Researcher: A phenylalanine, the second of two in a row, lies among the helices of the site on our target, an HTH arsR-type domain-containing protein.

The target sequence is: MNVTTNRSQAIESAIESLDGTFFKALCEPPRVAVLKRVMQLGRADVTAIAADLPQERSVVSRHLQVLLDAGIVRATKVGRQMFYEVDGPAIVKRLEDILHHTKSIALLCCPGGSR

The starting minibinder, of 68 residues, is: SSKLEKVLKKMIEILEIWLKGIDTGEFDEKRLKKLIKEAEYSPKIAKRILLIHKRIKEIAEEFKKANQ

A model of the two together, with the target as the first chain:
């Protein structure tokens, strides 16, 4: 029971890394609506992004912050305005990092693995 | 051990499908769904993977349109 419990917790932990900040940011419906507006506009400030969304500007700004912290969008300050756009290279880098981390875990769990 | 190894190896293949799809514009959805079934992920995890897959495709498609 103890060994099985610890192994089950390790399995759940590995699976839950798929639910980390990056993946969770991509799946919440109101935040996905914000992200889609950013993609449609290309590069835009909060006012433009929120204009055609049912969410208040402050809610949209909060979603943009989550997307920024997850590395899905980047922000550029131009004068007094903050503009957001999708950060394709950062998304690729994050997926590559997750891939490499997952491979490292698999090597540790699989005795006799090659280099 | 065997279940953890299977879960991790199938996740590696799923990640490779996503990275290749971002690079080429083509995503092997049949293989993705087969990998999810073979890994025996919980319904919660399987649903999450399918949602992420849809988002990654949409991002890749919009990024290529923006670069034309």
């Amino acid at each position: 029971m103890n060994v099985t419990t610890n192994r089950s917790q390790a399995i759940e932990s590995a699976i839950e890394s798929l639910d980390g900040t990056f993946f969770k940011a991509l799946c919440e419906p109101p935040r996905v609506a914000v992200l889609k507006r950013v993609m449609q506009l290309g590069r835009a400030d909060v006012t433009a992004i929120a204009a055609d969304l049912p969410q208040e500007r402050s809610v949209v700004s909060r979603h943009l912050q989550v997307l920024l912290d997850a590395g899905i969008v980047r922000a550029t300050k131009v004068g007094r305005q903050m503009f957001y756009e999708v950060d394709g290279p950062a998304i690729v880098k994050r997926l590559e990092d997750i891939l490499h981390h997952t491979k490292s875990i698999a090597l540790l769990c699989c005795p006799g693995g090659s280099r | 051990s065997s279940k953890l190894e299977k879960v991790l190896k199938k996740m590696i293949e799923i990640l490779e499908i996503w990275l290749k799809g971002i690079d080429t514009g083509e995503f092997d959805e049949k293989r993705l769904k087969k990998l999810i079934k073979e890994a025996e992920y919980s319904p919660k995890i399987a649903k999450r993977i399918l949602l992420i897959h849809k988002r990654i495709k949409e991002i890749a498609e919009e990024f290529k349109k923006a670069n034309q």

How do they meet?

Modeller: The binder's first and third helices lie against the target, with Trp18 and Ile52 touching that phenylalanine, target Phe23. Every structure and effect on binding described here comes from computation, not experiment. Each step is compared with the template, meaning the best design so far.

Researcher: What does isoleucine 56 to tryptophan do in the third helix?

Modeller: It is predicted to be strongly advantageous. Isoleucine reaches only target Leu95, whereas the indole also meets Phe22, Leu26 and Ile91, probably filling a hydrophobic hollow. Binder Arg55 also gains a hydrogen bond to the backbone of target Cys27. This variant becomes the template.

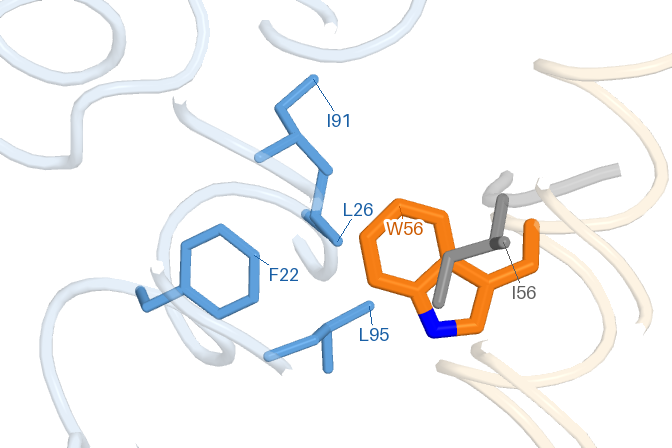
Isoleucine 56 to tryptophan, with the old side chain gray, the new one orange, and target Phe22, Leu26, Ile91 and Leu95 blue. Only one of the repeated predictions is pictured each time, with dashes for its possible hydrogen bonds; the text counts only contacts that most of the models share.

Researcher: And lysine 3 to tryptophan, in the first helix?

Modeller: That is predicted to be severely damaging. Lys3 has no lasting contact with the target, and the variant cannot be placed reliably, so the contacts leave this result unexplained.

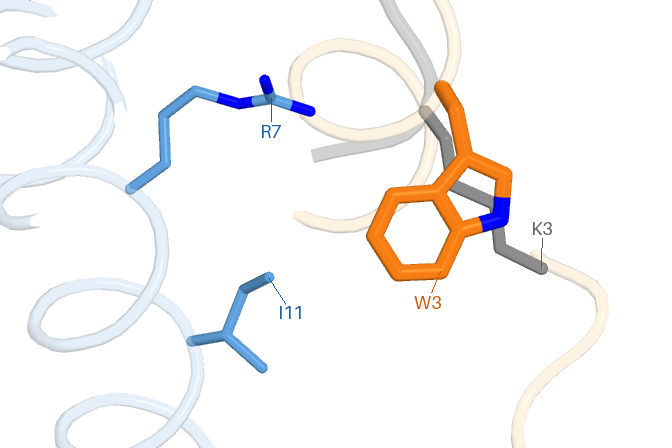
Lysine 3 to tryptophan, with target Arg7 and Ile11.

Researcher: What about lysine 6 to arginine with aspartate 23 to lysine, both in the first helix?

Modeller: The pair is predicted to be advantageous and joins the template. Neither original residue engages the target steadily, nor does Arg6. Lys23, however, rests against target Val92 and forms a salt bridge with Glu96. That charge match is the likelier cause, though the substitutions are not separated.

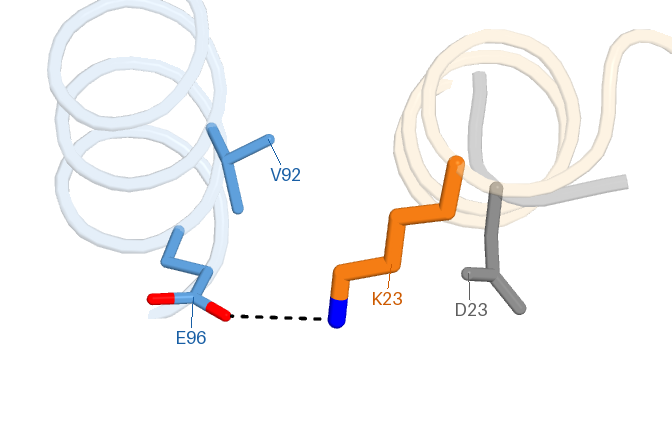
Aspartate 23 to lysine, with target Val92 and Glu96.

Researcher: How does leucine 8 to threonine fare, in the same helix?

Modeller: It is predicted to be tolerated, with no clear change, so the template keeps leucine. Leu8 touches target Ile105 and Ala106, while threonine retains only Ala106. The Ile105 contact appears dispensable.

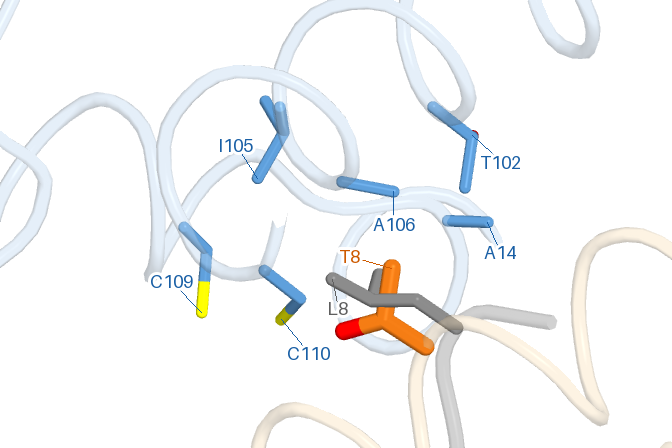
Leucine 8 to threonine, with target Ile105, Ala106 and their neighbours.

Researcher: Suppose we combine leucine 15 to valine, lysine 23 to methionine and arginine 48 to alanine.

Modeller: Severe damage is predicted. In the template, Leu15 sits against target Ile98, Leu99 and Thr102, while Lys23 and Arg48 pair with target Glu96 and Asp19. Shortening the leucine and removing both charges could undermine all of this, but there is no dependable model of the new complex.

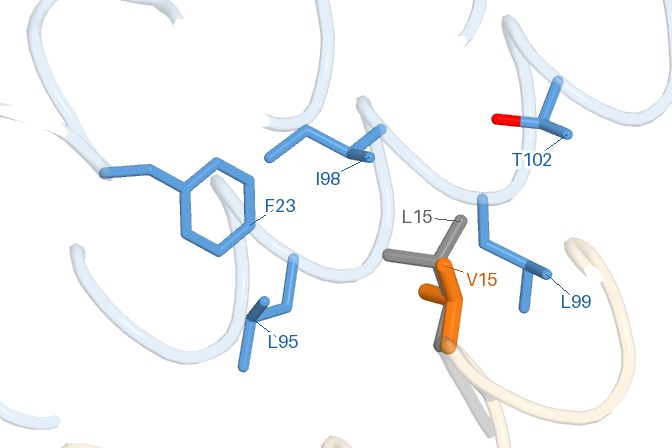
Leucine 15 to valine, with target residues including Ile98, Leu99 and Thr102.

Researcher: What of arginine 48 to lysine with glutamate 58 to glutamine, in the third helix?

Modeller: Together they are predicted to be damaging. Lysine preserves the salt bridge to target Asp19 but loses arginine's packing against Leu18 and Cys27. Position 58 only grazes the target either way, and binder Ile22 and Trp56 both lose target Leu95. Arginine may therefore supply shape as well as charge.

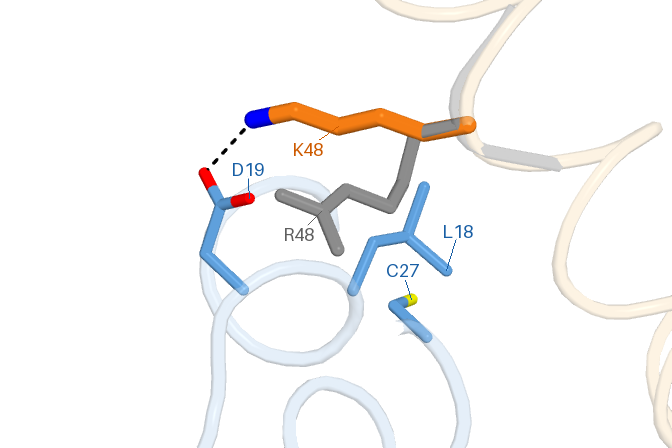
Arginine 48 to lysine, with target Leu18, Asp19 and Cys27.

Researcher: And leucine 8 to phenylalanine with lysine 23 to arginine?

Modeller: This combination is predicted to be damaging. The ring adds target Ile11, Ala14 and Cys109 to leucine's contacts, while Arg23 keeps the bridge to target Glu96 but leaves Val92. Either crowding by the ring or the lost packing could be responsible.

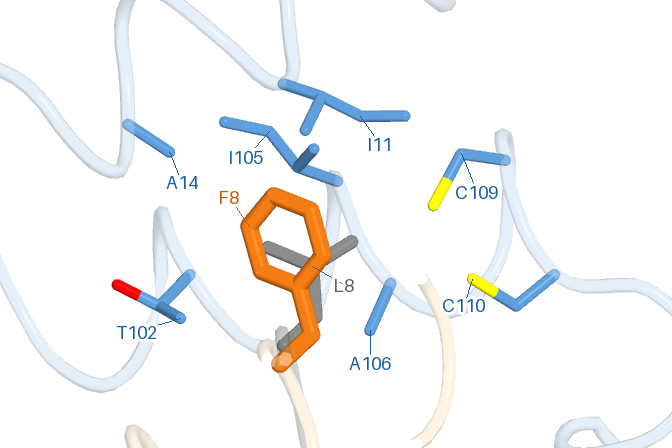
Leucine 8 to phenylalanine, with target residues including Ile11, Ala14, Ile105 and Cys109.

Researcher: What follows from serine 2 to aspartate, isoleucine 12 to valine and leucine 15 to glutamine?

Modeller: The predicted effect is damaging. Position 2, in a loop, stays free of steady contact. Val12 retains target Thr102 and Lys103 but loses Leu99, and Gln15 gives up target Ile98 while hydrogen bonding to Thr102. That bond probably cannot repay the loss of hydrophobic packing.

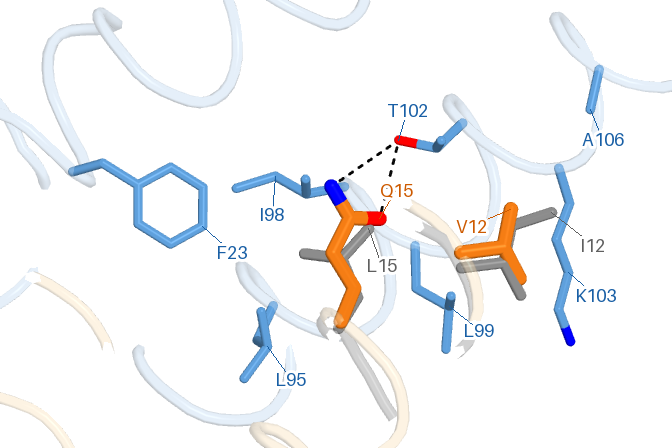
Leucine 15 to glutamine and isoleucine 12 to valine, with target residues including Ile98, Leu99 and Thr102.

Researcher: How about leucine 8 to aspartate alone?

Modeller: It is predicted to be highly damaging. Aspartate loses target Ile105 and only brushes Ala106. Elsewhere, binder Leu4 leaves target Cys109, and binder Phe63 picks up target Val86. Since threonine also loses Ile105 yet is tolerated, the likely problem is a charge in nonpolar surroundings.

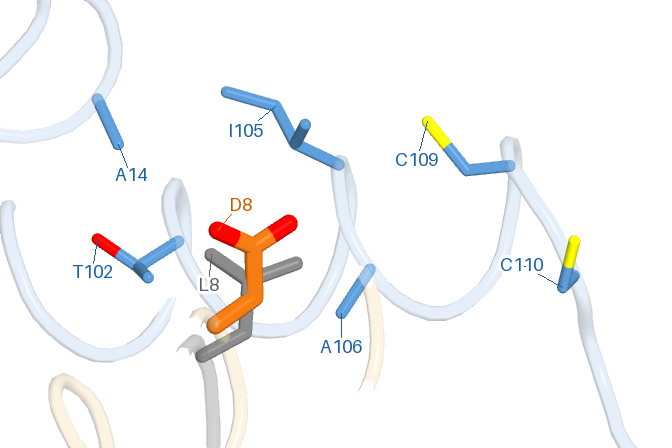
Leucine 8 to aspartate, with target residues including Ile105, Ala106 and Cys109.

Researcher: And lysine 23 to glutamate?

Modeller: The reversal is predicted to be damaging. The salt bridge to target Glu96 and the contact with Val92 give way to two negative charges close together. This single substitution supports the idea that a positive partner suits Glu96.

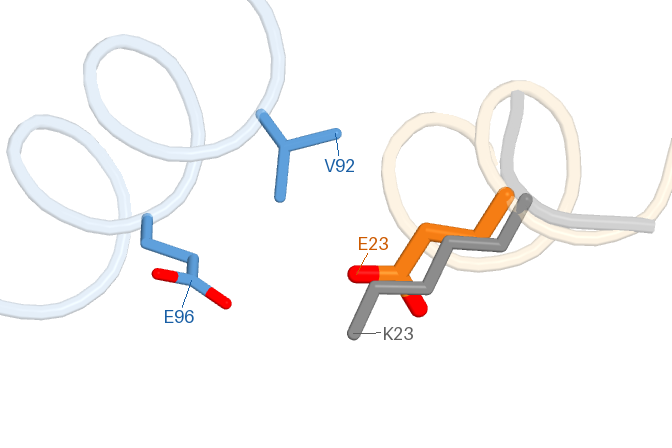
Lysine 23 to glutamate, with target Val92 and Glu96.

Researcher: Early in the first helix, what do leucine 4 to valine and glutamate 5 to lysine do?

Modeller: They are predicted to be tolerated, with essentially no change, and the template stays. Val4 keeps target Ile11 and Cys109 and adds Arg7, while position 5 touches target Cys110 with either charge. This end of the interface seems accommodating.

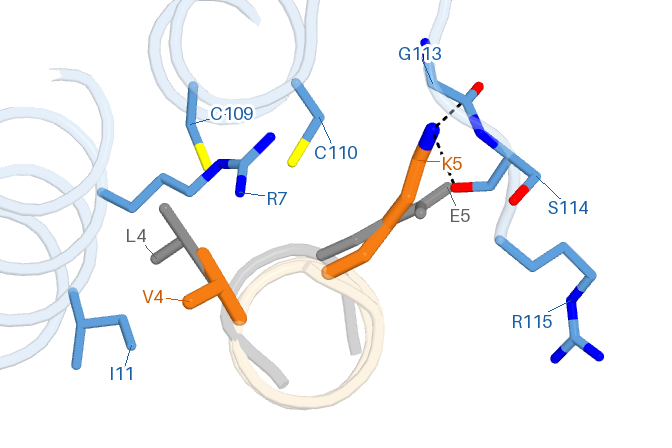
Leucine 4 to valine and glutamate 5 to lysine, with target residues including Arg7, Ile11, Cys109 and Cys110.

Researcher: Consider methionine 11 to isoleucine, glutamate 58 to arginine and isoleucine 59 to glutamate.

Modeller: That set is predicted to be severely damaging. In the template, Met11 touches target Leu18, Glu58 skims target Val32 and Lys36, and Ile59 lies on target Leu35 and Met39. A carboxylate facing that last hydrophobic pair is a plausible cause, but the variant's placement is too uncertain to tell.

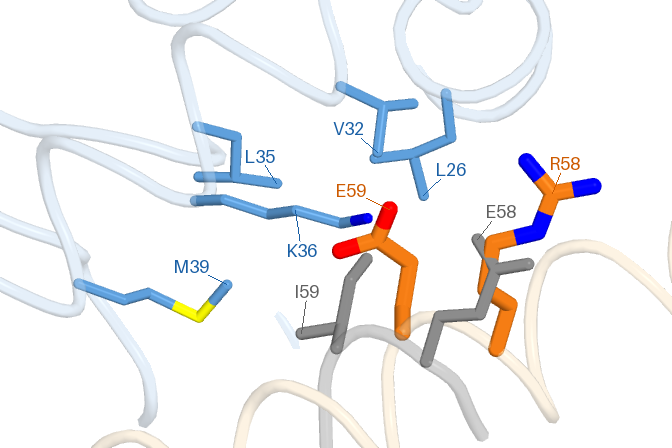
Isoleucine 59 to glutamate and glutamate 58 to arginine, with target Leu26, Val32, Leu35, Lys36 and Met39.

Researcher: What about leucine 15 to tryptophan with arginine 48 to asparagine?

Modeller: Heavy damage is predicted. Trp15 keeps leucine's partners and adds target Leu18 and Phe23, but Asn48 loses all of arginine's contacts, including the bridge to target Asp19. Binder Ile45 also leaves target Ile15. The missing bridge, the added bulk or both may loosen the third helix's fit.

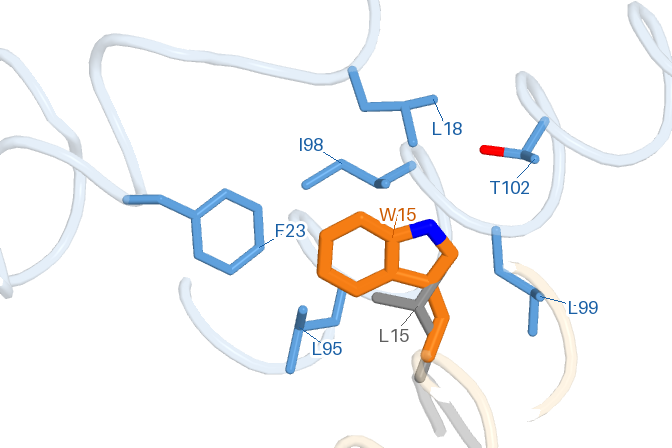
Leucine 15 to tryptophan, with target residues including Leu18, Phe23 and Ile98.

Researcher: And leucine 19 to lysine with isoleucine 52 to arginine?

Modeller: These are predicted to be very damaging together. Lys19 keeps target Glu96 but loses Val92 and Leu95. Arg52 still touches target Phe23, and trades packing on Leu18 for a hydrogen bond to its backbone and a salt bridge with Asp19. Binder Arg48 and Leu51 both lose target Cys27. The new polar bonds apparently cannot offset placing charges in a hydrophobic region.

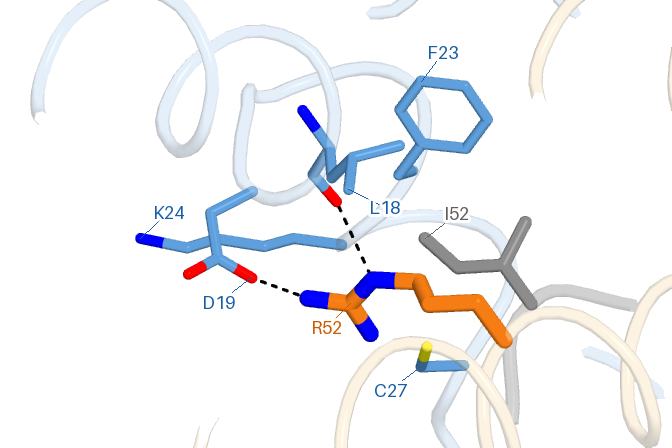
Isoleucine 52 to arginine, with target residues including Leu18, Asp19 and Phe23.

Researcher: What happens with lysine 9 to phenylalanine, methionine 11 to leucine and isoleucine 22 to valine?

Modeller: This first-helix trio is predicted to be advantageous and enters the template. Lys9 has no steady partner, whereas Phe9 covers target Ala106, Cys110, Gly113 and Ser114. Leu11 keeps target Leu18 and adds Ala14 and Ile15, while Val22 retains target Leu95 but loses Ile91. Broader nonpolar coverage plausibly outweighs this and some losses elsewhere, though no one substitution can take the credit.

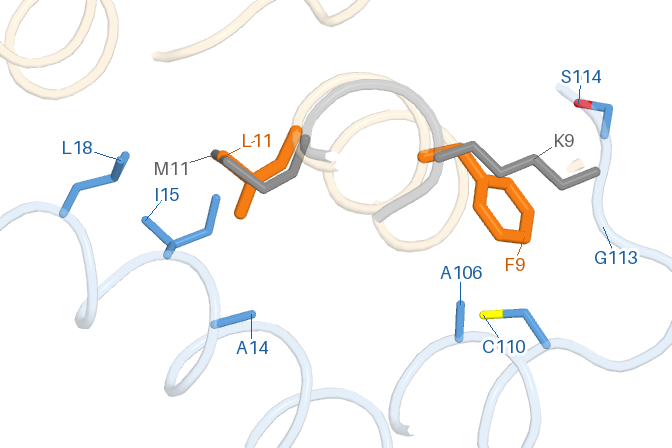
Methionine 11 to leucine and lysine 9 to phenylalanine, with target residues including Ala14, Ile15, Cys110 and Gly113.

Researcher: How do glutamate 5 to tyrosine, isoleucine 12 to threonine and tryptophan 18 to valine compare?

Modeller: They are predicted to be strongly damaging. Tyr5 exchanges a salt bridge with target Arg7 for a hydrogen bond to the Ser114 backbone, and Thr12 adds target Leu99. Val18 loses tryptophan's contacts with target Leu18 and Phe23, scarcely reaching Leu95, and binder Phe9 leaves the target's terminal loop. Lost aromatic packing is a likely contributor.

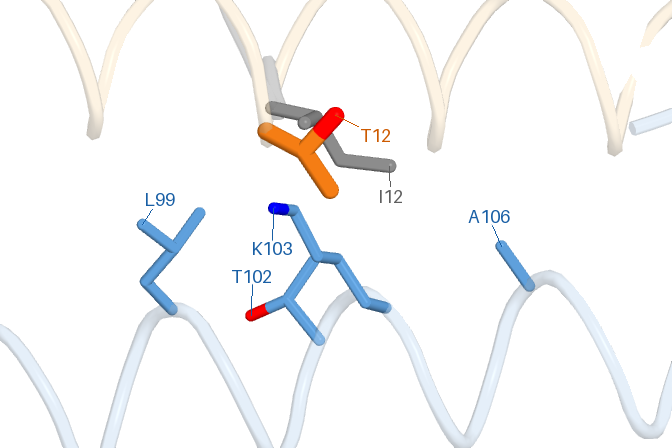
Isoleucine 12 to threonine, with target Leu99, Thr102, Lys103 and Ala106.

Researcher: And leucine 8 to tryptophan with leucine 51 to tyrosine?

Modeller: The pair is predicted to be severely damaging. Trp8 gains target Ser13, Ala14 and Thr102 but loses Ile11. Tyr51 stays on target Cys27 and adds a hydrogen bond to its backbone. Meanwhile, binder Phe9, Leu11 and Ile52 lose target Ser114, Ile15 and Leu18 respectively, suggesting that the larger rings displace their neighbours.

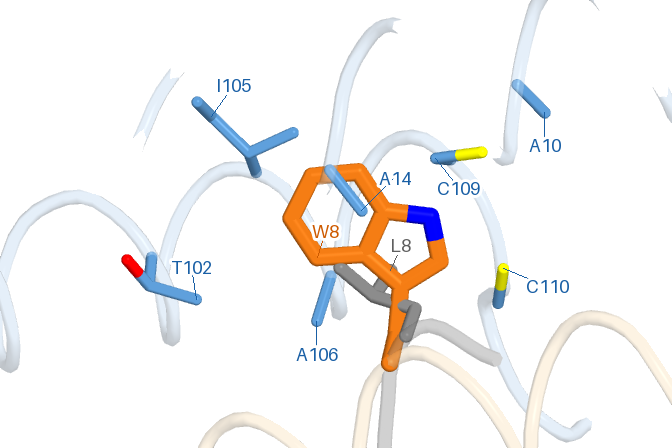
Leucine 8 to tryptophan, with target residues including Ala14, Thr102 and Ile105.

Researcher: What about valine 7 to phenylalanine with isoleucine 12 to tryptophan?

Modeller: That is predicted to be damaging. Phe7 extends from target Ile15 to Ile11 and Ala14. Trp12 keeps target Lys103 and swaps Thr102 for Leu99, Leu107 and Arg115. Despite some gains elsewhere, binder Leu8, Phe9 and Leu11 all lose packing, so the bulk may disturb an already close fit.

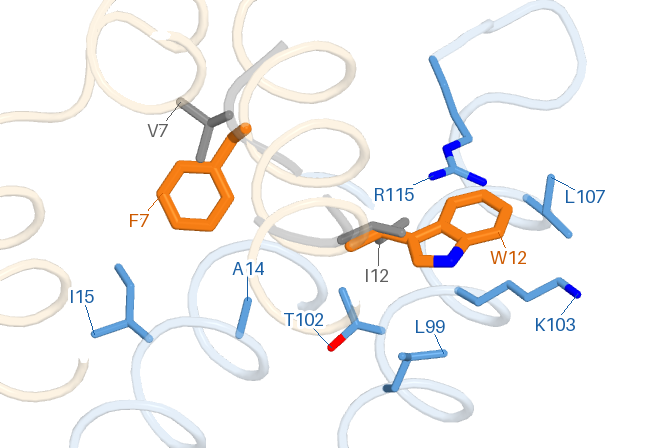
Isoleucine 12 to tryptophan and valine 7 to phenylalanine, with target residues including Ala14, Ile15, Lys103 and Leu107.

Researcher: Which design ranks highest overall?

Modeller: The template carrying Arg6, Phe9, Leu11, Val22, Lys23 and Trp56. It is predicted to bind far better than the start, and its interface is modelled with confidence.

Its sequence is: SSKLERVLFKLIEILEIWLKGVKTGEFDEKRLKKLIKEAEYSPKIAKRILLIHKRWKEIAEEFKKANQ

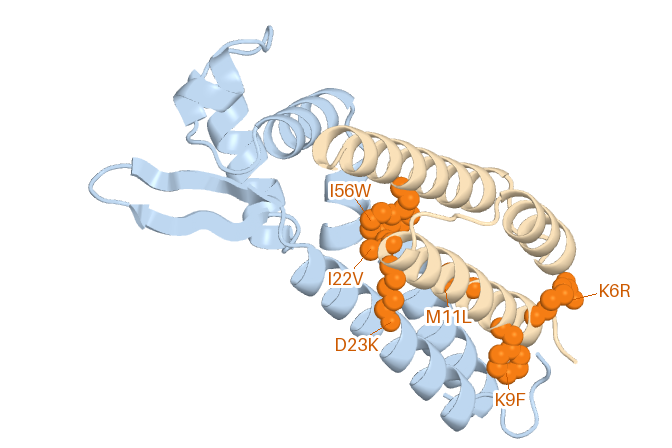
The whole final complex, with the target pale blue, the binder pale orange and the side chains that differ from the start as orange spheres.

Researcher: So what does this target want from a binder?

Modeller: The predictions favor a broad hydrophobic face flanked by matching charges. The clearest preference is tryptophan at binder position 56, against target Phe22, Leu26, Ile91 and Leu95. Lysine at 23 suits target Glu96, and arginine at 48 appears to suit target Asp19. Evidence from combined substitutions also favors aromatic side chains at binder positions 9 and 18, and aliphatic ones at 11, 12, 15, 19, 52 and 59. Position 8 accepts leucine or threonine, and positions 4 and 5 allow some variation.

The predictions disfavor negative charge at binder positions 8 and 23, and tryptophan at 3. With less certainty about individual causes, they also argue against charges at 19, 52 and 59, and large rings at 8, 12 and 15. Extra contacts seem to help only when the surrounding packing largely survives.